# A nanobody against an Hsp90 activator-like protein

The nanobody covered two helical stretches of the target and the loops that follow them, a surface mixing hydrophobic and charged side chains. The target was an Activator of Hsp90 ATPase homologue 1/2-like C-terminal domain-containing protein from Paenibacillaceae. All structures and binding effects here were computed, and none was measured.

Target sequence: MSDVGIKREIFIEAKPSTIFSYFTDAAKLCLWLGQQAKLEPAESGRIEIDMNGHDIVLGTFKTIDPYERIVFTWGWKGSDVHPPGSSIVDIALKPDAGGTWLHLQHSSVPESERECHEDGWNRNLPQLRDVLTNDGTIGQGA

Starting nanobody: QVQLQESGGGLVQAGGSLRLSCAASGNISLRTVMGWYRQAPGKEREFVAAISYFGGTLYADSVKGRFTISRDNAKNTVYLQMNSLKPEDTAVYYCASLGQGYWGQGTQVTVSS

The predicted pose of the binder on its target:
Amino acid sequence: MSDVGIKREIFIEAKPSTIFSYFTDAAKLCLWLGQQAKLEPAESGRIEIDMNGHDIVLGTFKTIDPYERIVFTWGWKGSDVHPPGSSIVDIALKPDAGGTWLHLQHSSVPESERECHEDGWNRNLPQLRDVLTNDGTIGQGA
Amino acid sequence: QVQLQESGGGLVQAGGSLRLSCAASGNISLRTVMGWYRQAPGKEREFVAAISYFGGTLYADSVKGRFTISRDNAKNTVYLQMNSLKPEDTAVYYCASLGQGYWGQGTQVTVSS
């Protein structure tokens, strides 16, 4: 068994295709992850996410299976501890009644950074769910 | 109790500009995504723009390049700068807190030809 990494599961009341677009469209991504992004959503395409004006994610897409799975690498620009390309984010989308289960695994994260990344995913994944619950198909509220 | 209060609507000539404001009060989450929606008579409410706490933005195709959403987190206020207005922009504009389900009462924007 290799590094298990960080695992999270969250149910989102949206179609897999809608959720998928929030990983592959830079403007949509930035509603839940970072403030600006440049994405080339194809195998070997680049990922750059400016998280907060200081911390820059650099990586590449490894797998793009519409609308089932997205795998990309993750690392921090300029980091010796967690350099670009050194960790892997694996997203699986599994439809179920009324929505989609999103399964996230972030593997090969340095132990010194594990808690920080766990806290980040605990914050960002509920934000993704909340935006998607209201995207285009959700009532405008009462 | 969260309250969203829109202001800045009015009558404007085609080609003109307006700036809408949405002041939020109460227990609003500082990290919620805020958005603008609009509804013209006889039409469904439609998405206009959204902004995350950290400044990420998304626009409907019909307003890209003409409208700019921004936020001032210290004032708990979201803005919609509307330039190059067209008669088809005529609608009631609503501010919303996405995920929390809070909506303002709306402000009328009327663009005359």

Numbering runs sequentially along each chain rather than by an antibody scheme. Each step made one or more swaps in the parent, the best binder up to that point.

## The CDR1 and CDR3 edges

Step 1 swapped binder Ile28 to Leu and Gln100 to Lys. Neither old residue had a steady contact with the target. The mutant's predicted binding was enhanced, and it became the parent. Lys100 formed a salt bridge with target Asp130, Leu28 stayed out of contact, and binder Leu58 gained packing on target Ile138. The charge pair was the likeliest cause, though the swaps were not separated.

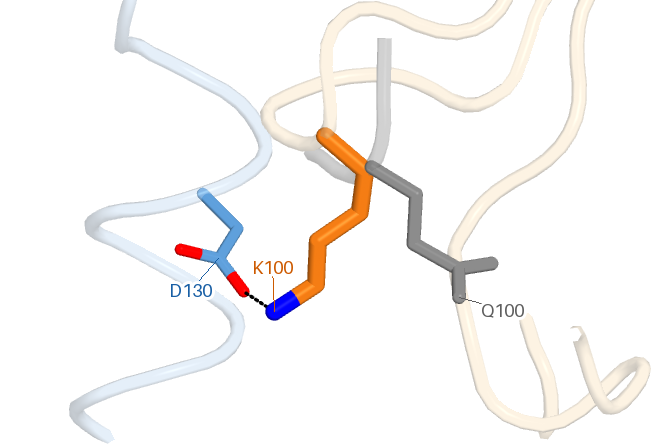
Gln100 to Lys beside target Asp130, with the old side chain gray, the new one orange and the target blue. In every panel, a dashed line is a polar contact in that particular model; the text follows the consensus of the predictions, so the two can differ.

## CDR2 and the surface around target Leu31

Step 2 swapped Ser52 to Ile. The serine had hydrogen-bonded to the backbone of target Cys30 and packed on target Leu31. The computed binding verdict was much worse, and the parent stayed. No reliable pose emerged. Isoleucine lacks the hydroxyl and adds branched bulk, probably a poor fit so near the target backbone.

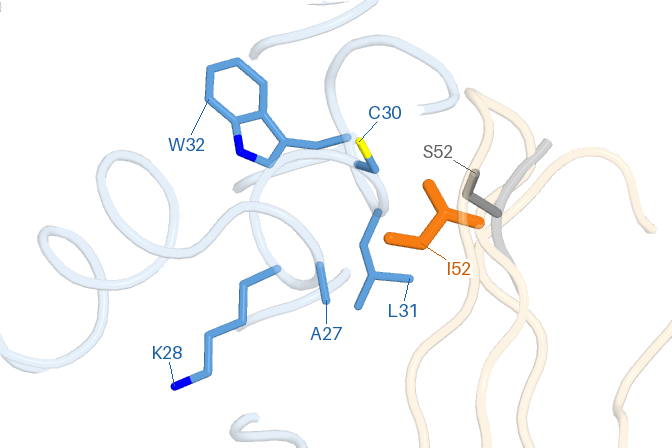
Ser52 to Ile, laid onto the parent's pose, near target Cys30 and Leu31.

Step 3 swapped Val33 to Phe and Leu58 to Asn. The valine had rested on target Gln127 and Val131, the leucine on target Ala27, Lys28, Leu31 and Ile138. Should both be adopted, the target was predicted to be held far more weakly, so neither was kept. The complex could not be modelled with confidence. The ring may have crowded its site, or polar asparagine may have served a greasy patch badly.

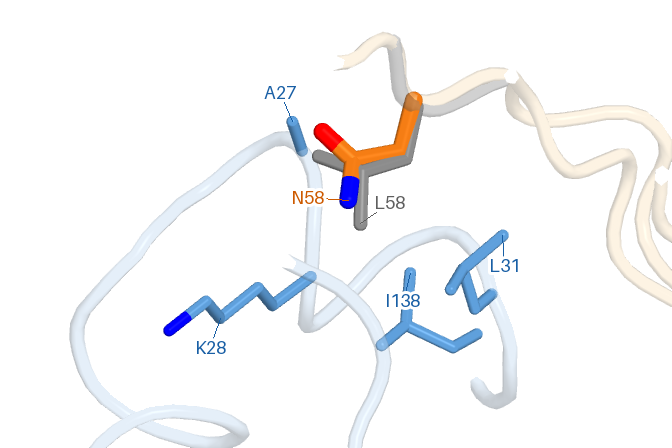
Leu58 to Asn, laid onto the parent's pose, with target Ala27, Lys28, Leu31 and Ile138.

Step 4 swapped Ser52 to Arg and Gly101 to Asp. The serine had met target Cys30 and Leu31, while the glycine only grazed target Asn134. For this binder, the pair greatly hindered predicted binding and was dropped. Its placement was uncertain. Arginine, like isoleucine, may have been too large for position 52, though the aspartate could share the blame.

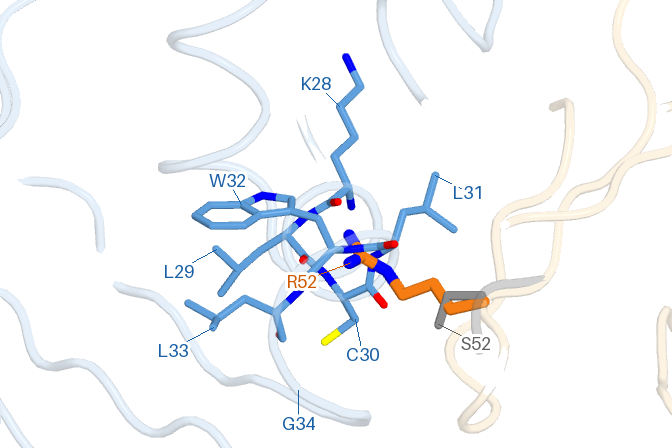
Ser52 to Arg, laid onto the parent's pose, along target Lys28 through Gly34.

Step 5 swapped Leu58 to Val, at the contact with target Ala27, Lys28, Leu31 and Ile138. With valine installed, the design was predicted to be a far inferior binder and was set aside. It found no dependable pose. Hydrophobicity alone was apparently not enough, and the shorter side chain may have failed to span the patch.

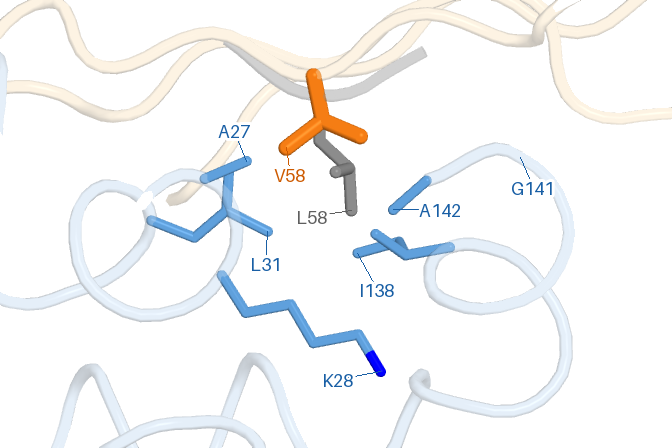
Leu58 to Val, with target Ala27, Lys28, Leu31 and Ile138.

## CDR1 and CDR3 along the helix bearing target Arg123

Step 6 swapped binder Arg31 to Phe. In the parent, this arginine only brushed target Arg123 and Gln127. The mutant looked like an improvement in predicted binding and became the parent. Phe31 packed on Arg123 and its backbone hydrogen-bonded to Gln127, while binder Val33 lost its packing on Gln127. The gain plausibly came from replacing a positive charge near another positive charge with a neutral ring, which can lie against an arginine.

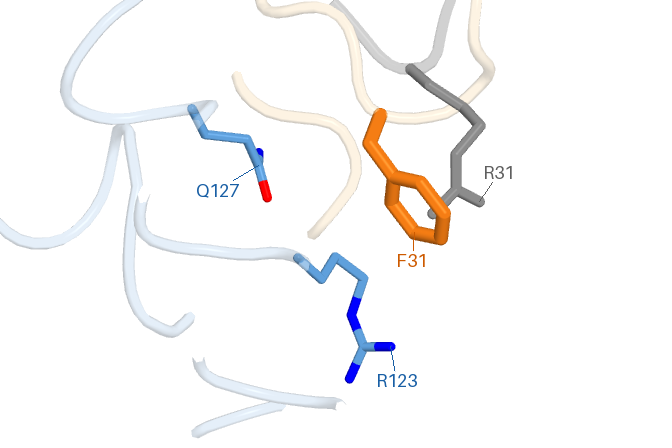
Arg31 to Phe beside target Arg123 and Gln127.

Step 7 swapped Phe54 to Tyr and Leu98 to Phe. Phe54 had lightly touched target Gly34, Gln35 and Met51, and Leu98 had packed on target Val131 and Ile138. The mutant's modelled binding was diminished, so the parent stood. Tyr54 hydrogen-bonded to target Arg123, and Phe98 packed on Asn134 and Ile138 but no longer on Val131. That lost hydrophobic contact may have outweighed the new bond, though neither swap was tested alone.

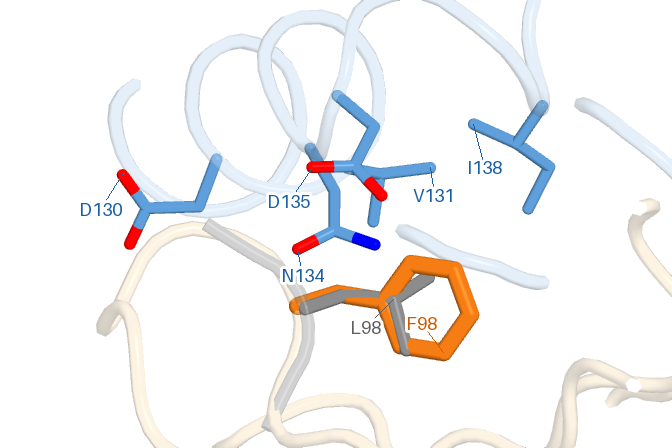
Leu98 to Phe, with target Val131, Asn134 and Ile138.

## The CDR2 turn and the contact with target Asp130

Step 8 swapped Gly55 to Gln, Gly56 to Asn and Lys100 to Arg. Both glycines had skimmed target Gln35, and Gly56 also Cys30, Leu31 and Gly34. Lys100 had paired with target Asp130 while lying near the like-charged Arg129. The predicted verdict was sharply worse, and all were discarded. No trustworthy pose resulted. Arginine preserved the charge, so suspicion fell more on the glycines, which permit tight turns and close approach.

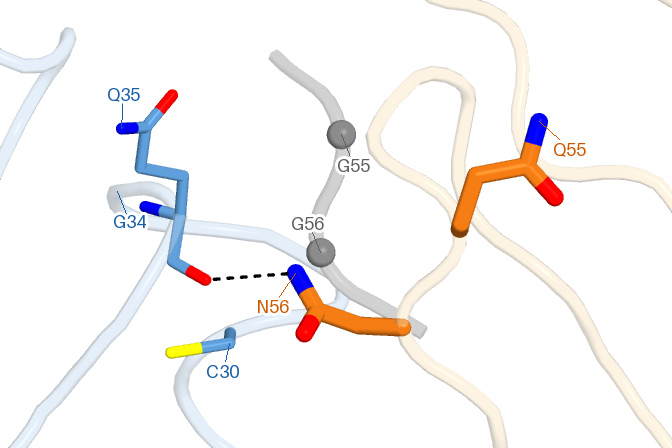
Gly55 to Gln and Gly56 to Asn, near target Cys30, Gly34 and Gln35.

Step 9 swapped Ser52 to Gln and Gly99 to Asn. The serine had bonded to the target's Cys30 backbone, and Gly99 had shared a backbone-to-backbone hydrogen bond with target Asp130. Should these be adopted, a far weaker hold was expected, and the parent was retained. The binding mode was unresolved. Glutamine can donate hydrogen bonds but may have been too long, and a side chain at 99 could have disturbed the backbone pairing.

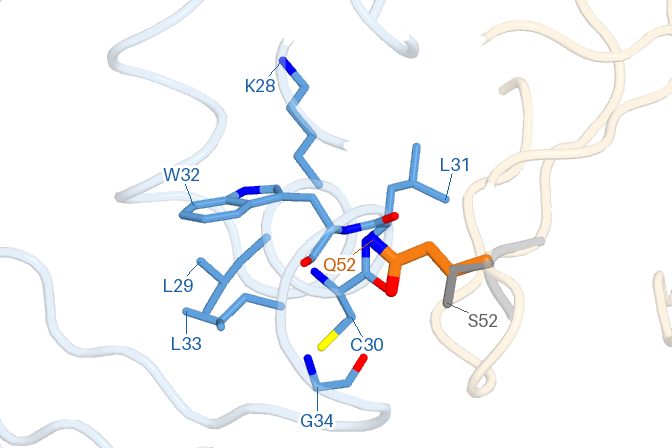
Ser52 to Gln, laid onto the parent's pose, near target Cys30, Leu31 and Trp32.

Step 10 swapped Ser52 to Ile and Phe54 to Pro. The serine had sat against target Cys30 and Leu31, the phenylalanine loosely by target Gly34, Gln35 and Met51. For this binder, the combination severely hindered computed binding and was rejected. Its pose was unreliable. Ile52 had been very costly alone in an earlier parent, so little could be learned about the proline.

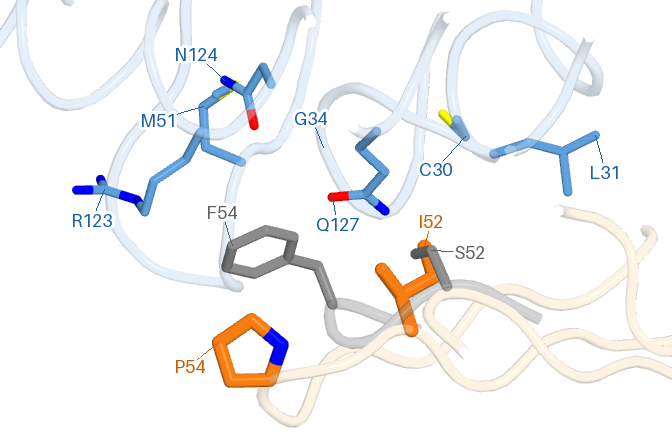
Ser52 to Ile and Phe54 to Pro, with target Cys30, Leu31, Gly34 and Met51.

## Packing on target Leu31, Val131 and Ile138

Step 11 swapped Val33 to Leu and Ala50 to Val. These had packed on target Val131 and Leu31, respectively. With both installed, the design was modelled as a much poorer binder and went no further. It could not be placed convincingly. Both swaps added bulk at existing contacts, suggesting that at least one site had little spare room.

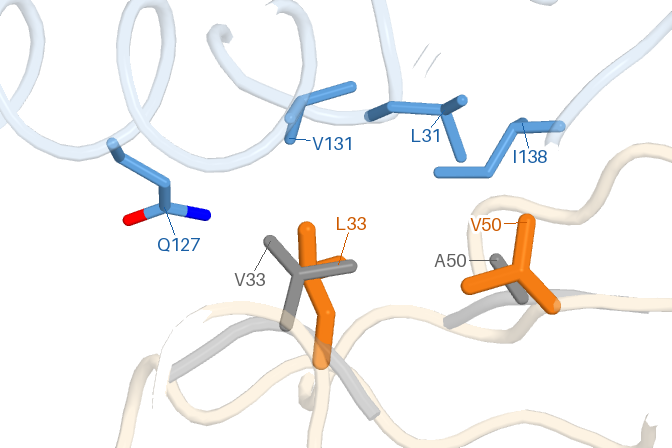
Val33 to Leu and Ala50 to Val, with target Leu31, Gln127, Val131 and Ile138.

Step 12 swapped Leu98 to Tyr, where the leucine had lain on target Val131 and Ile138. The mutant looked like a large setback in predicted binding and was not kept. Tyr98 still packed on both residues, but the salt bridge from binder Lys100 to target Asp130 disappeared. As with Phe98, a nearby contact was lost, hinting that an aromatic ring here shifted CDR3.

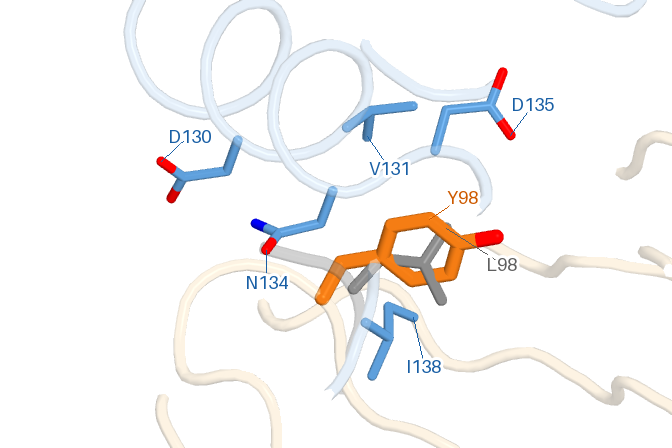
Leu98 to Tyr, with target Asp130, Val131 and Ile138.

## CDR2 and its neighboring loops

Step 13 swapped Gly56 to Asp. The glycine had made faint contact with target Cys30, Leu31, Gly34 and Gln35. The mutant's predicted binding was greatly diminished, and the parent remained. No credible pose was found. Together with the variant carrying Asn56, this suggested that the turn needed glycine's flexibility or its lack of a side chain.

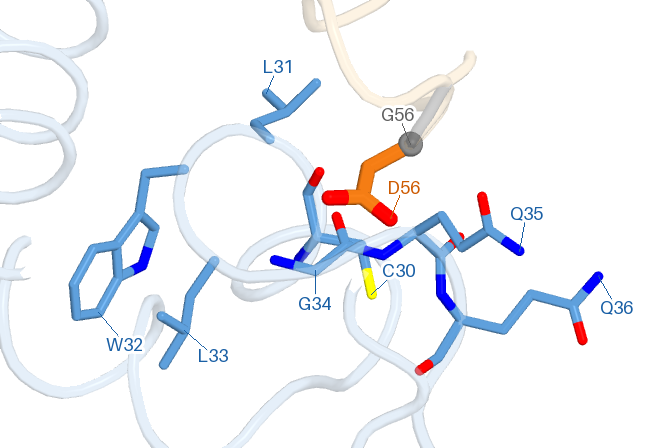
Gly56 to Asp, laid onto the parent's pose, along target Cys30 through Gln36.

Step 14 swapped Phe54 to Tyr and Leu58 to Trp. Phe54 had grazed target Gly34, Gln35 and Met51, while Leu58 had covered target Ala27, Lys28, Leu31 and Ile138. The modelled verdict was far worse, so neither was carried forward. The complex was poorly defined. Tyr54 had been compatible with a pose in step 7, which pointed to tryptophan overfilling a leucine-sized site.

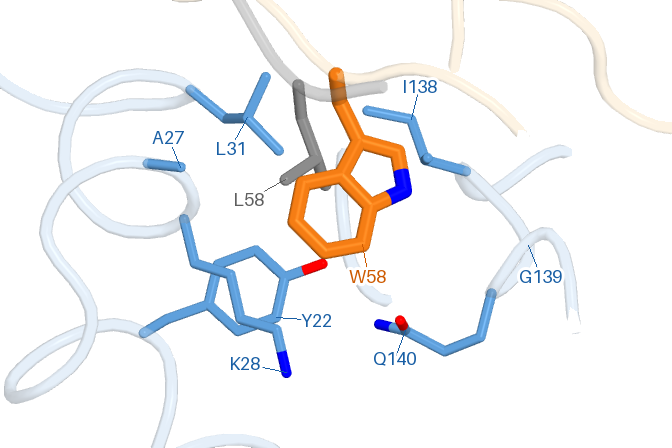
Leu58 to Trp, with target Ala27, Lys28, Leu31 and Ile138.

Step 15 swapped Ser29 to Asp, Ile51 to Val and Phe54 to Leu. Ser29 had no lasting contact, Ile51 had brushed target Leu31, and Phe54 had skimmed target Gly34, Gln35 and Met51. Should these be adopted, the target was predicted to be held more tightly, and this design became the parent. The new residues had the same slight or absent contacts, which left the gain unexplained and unassignable to any one swap.

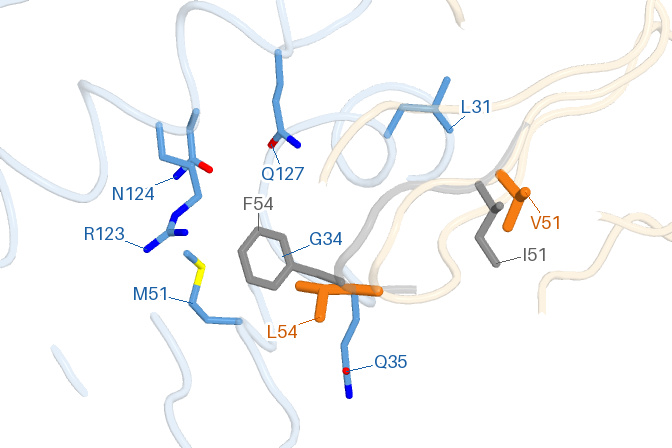
Phe54 to Leu and Ile51 to Val, with target Leu31, Gly34, Gln35 and Met51.

Step 16 swapped Val33 to Tyr, Thr57 to Leu and Leu98 to Phe. Val33 had packed on target Val131, Leu98 on Val131 and Ile138, and Thr57 had only edged target Ala27 and Leu31. For this binder, the set strongly hindered predicted binding and was abandoned. No pose could be trusted. Two rings directed at Val131 may have overcrowded it, consistent with the earlier enlargements at 33 and 98.

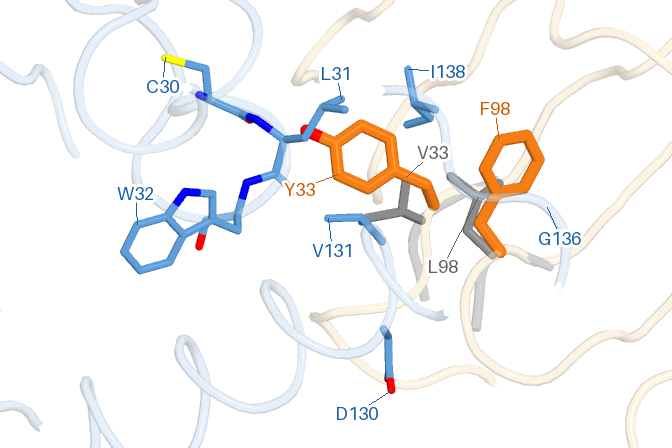
Val33 to Tyr and Leu98 to Phe, laid onto the parent's pose, with target Leu31, Val131 and Ile138.

## The interface as a whole

The best design came from step 15 and carried Leu28, Asp29, Phe31, Val51, Leu54 and Lys100. Its predicted binding was far better than the start's, with moderate confidence in the modelled interface.

Best design: QVQLQESGGGLVQAGGSLRLSCAASGNLDLFTVMGWYRQAPGKEREFVAAVSYLGGTLYADSVKGRFTISRDNAKNTVYLQMNSLKPEDTAVYYCASLGKGYWGQGTQVTVSS

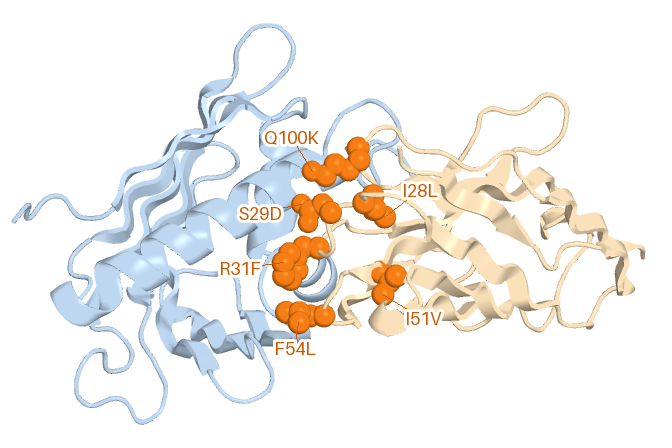
The whole complex, with the target pale blue, the binder pale orange and side chains that differ from the start as orange spheres.

The predictions favored closely fitted, modest side chains over target Leu31, Val131 and Ile138. Binder Leu58 spanned Leu31 and Ile138, Leu98 spanned Val131 and Ile138, Ala50 and Ser52 rested on Leu31, and Val33 on Val131. Ser52's earlier hydrogen bond was not evident in the best design, so its small size may have mattered most. In the framework, Phe47 packed on target Ile138 and Ala142, and Tyr37 bonded to the backbone of target Gly136.

Along the target helix, the predictions favored phenylalanine over arginine at binder position 31, near target Arg123 and Gln127. The best design also kept Gly99 and the positive Lys100 against target Asp130.

Single swaps argued against branched bulk at 52, a shorter side chain at 58, aspartate in place of Gly56 and tyrosine at 98. Combined swaps warned, less certainly, against enlarging 33, 50 or 55, or making 58 polar or bulky. The outlying positions 28, 29, 51 and 54 had the most apparent room for change.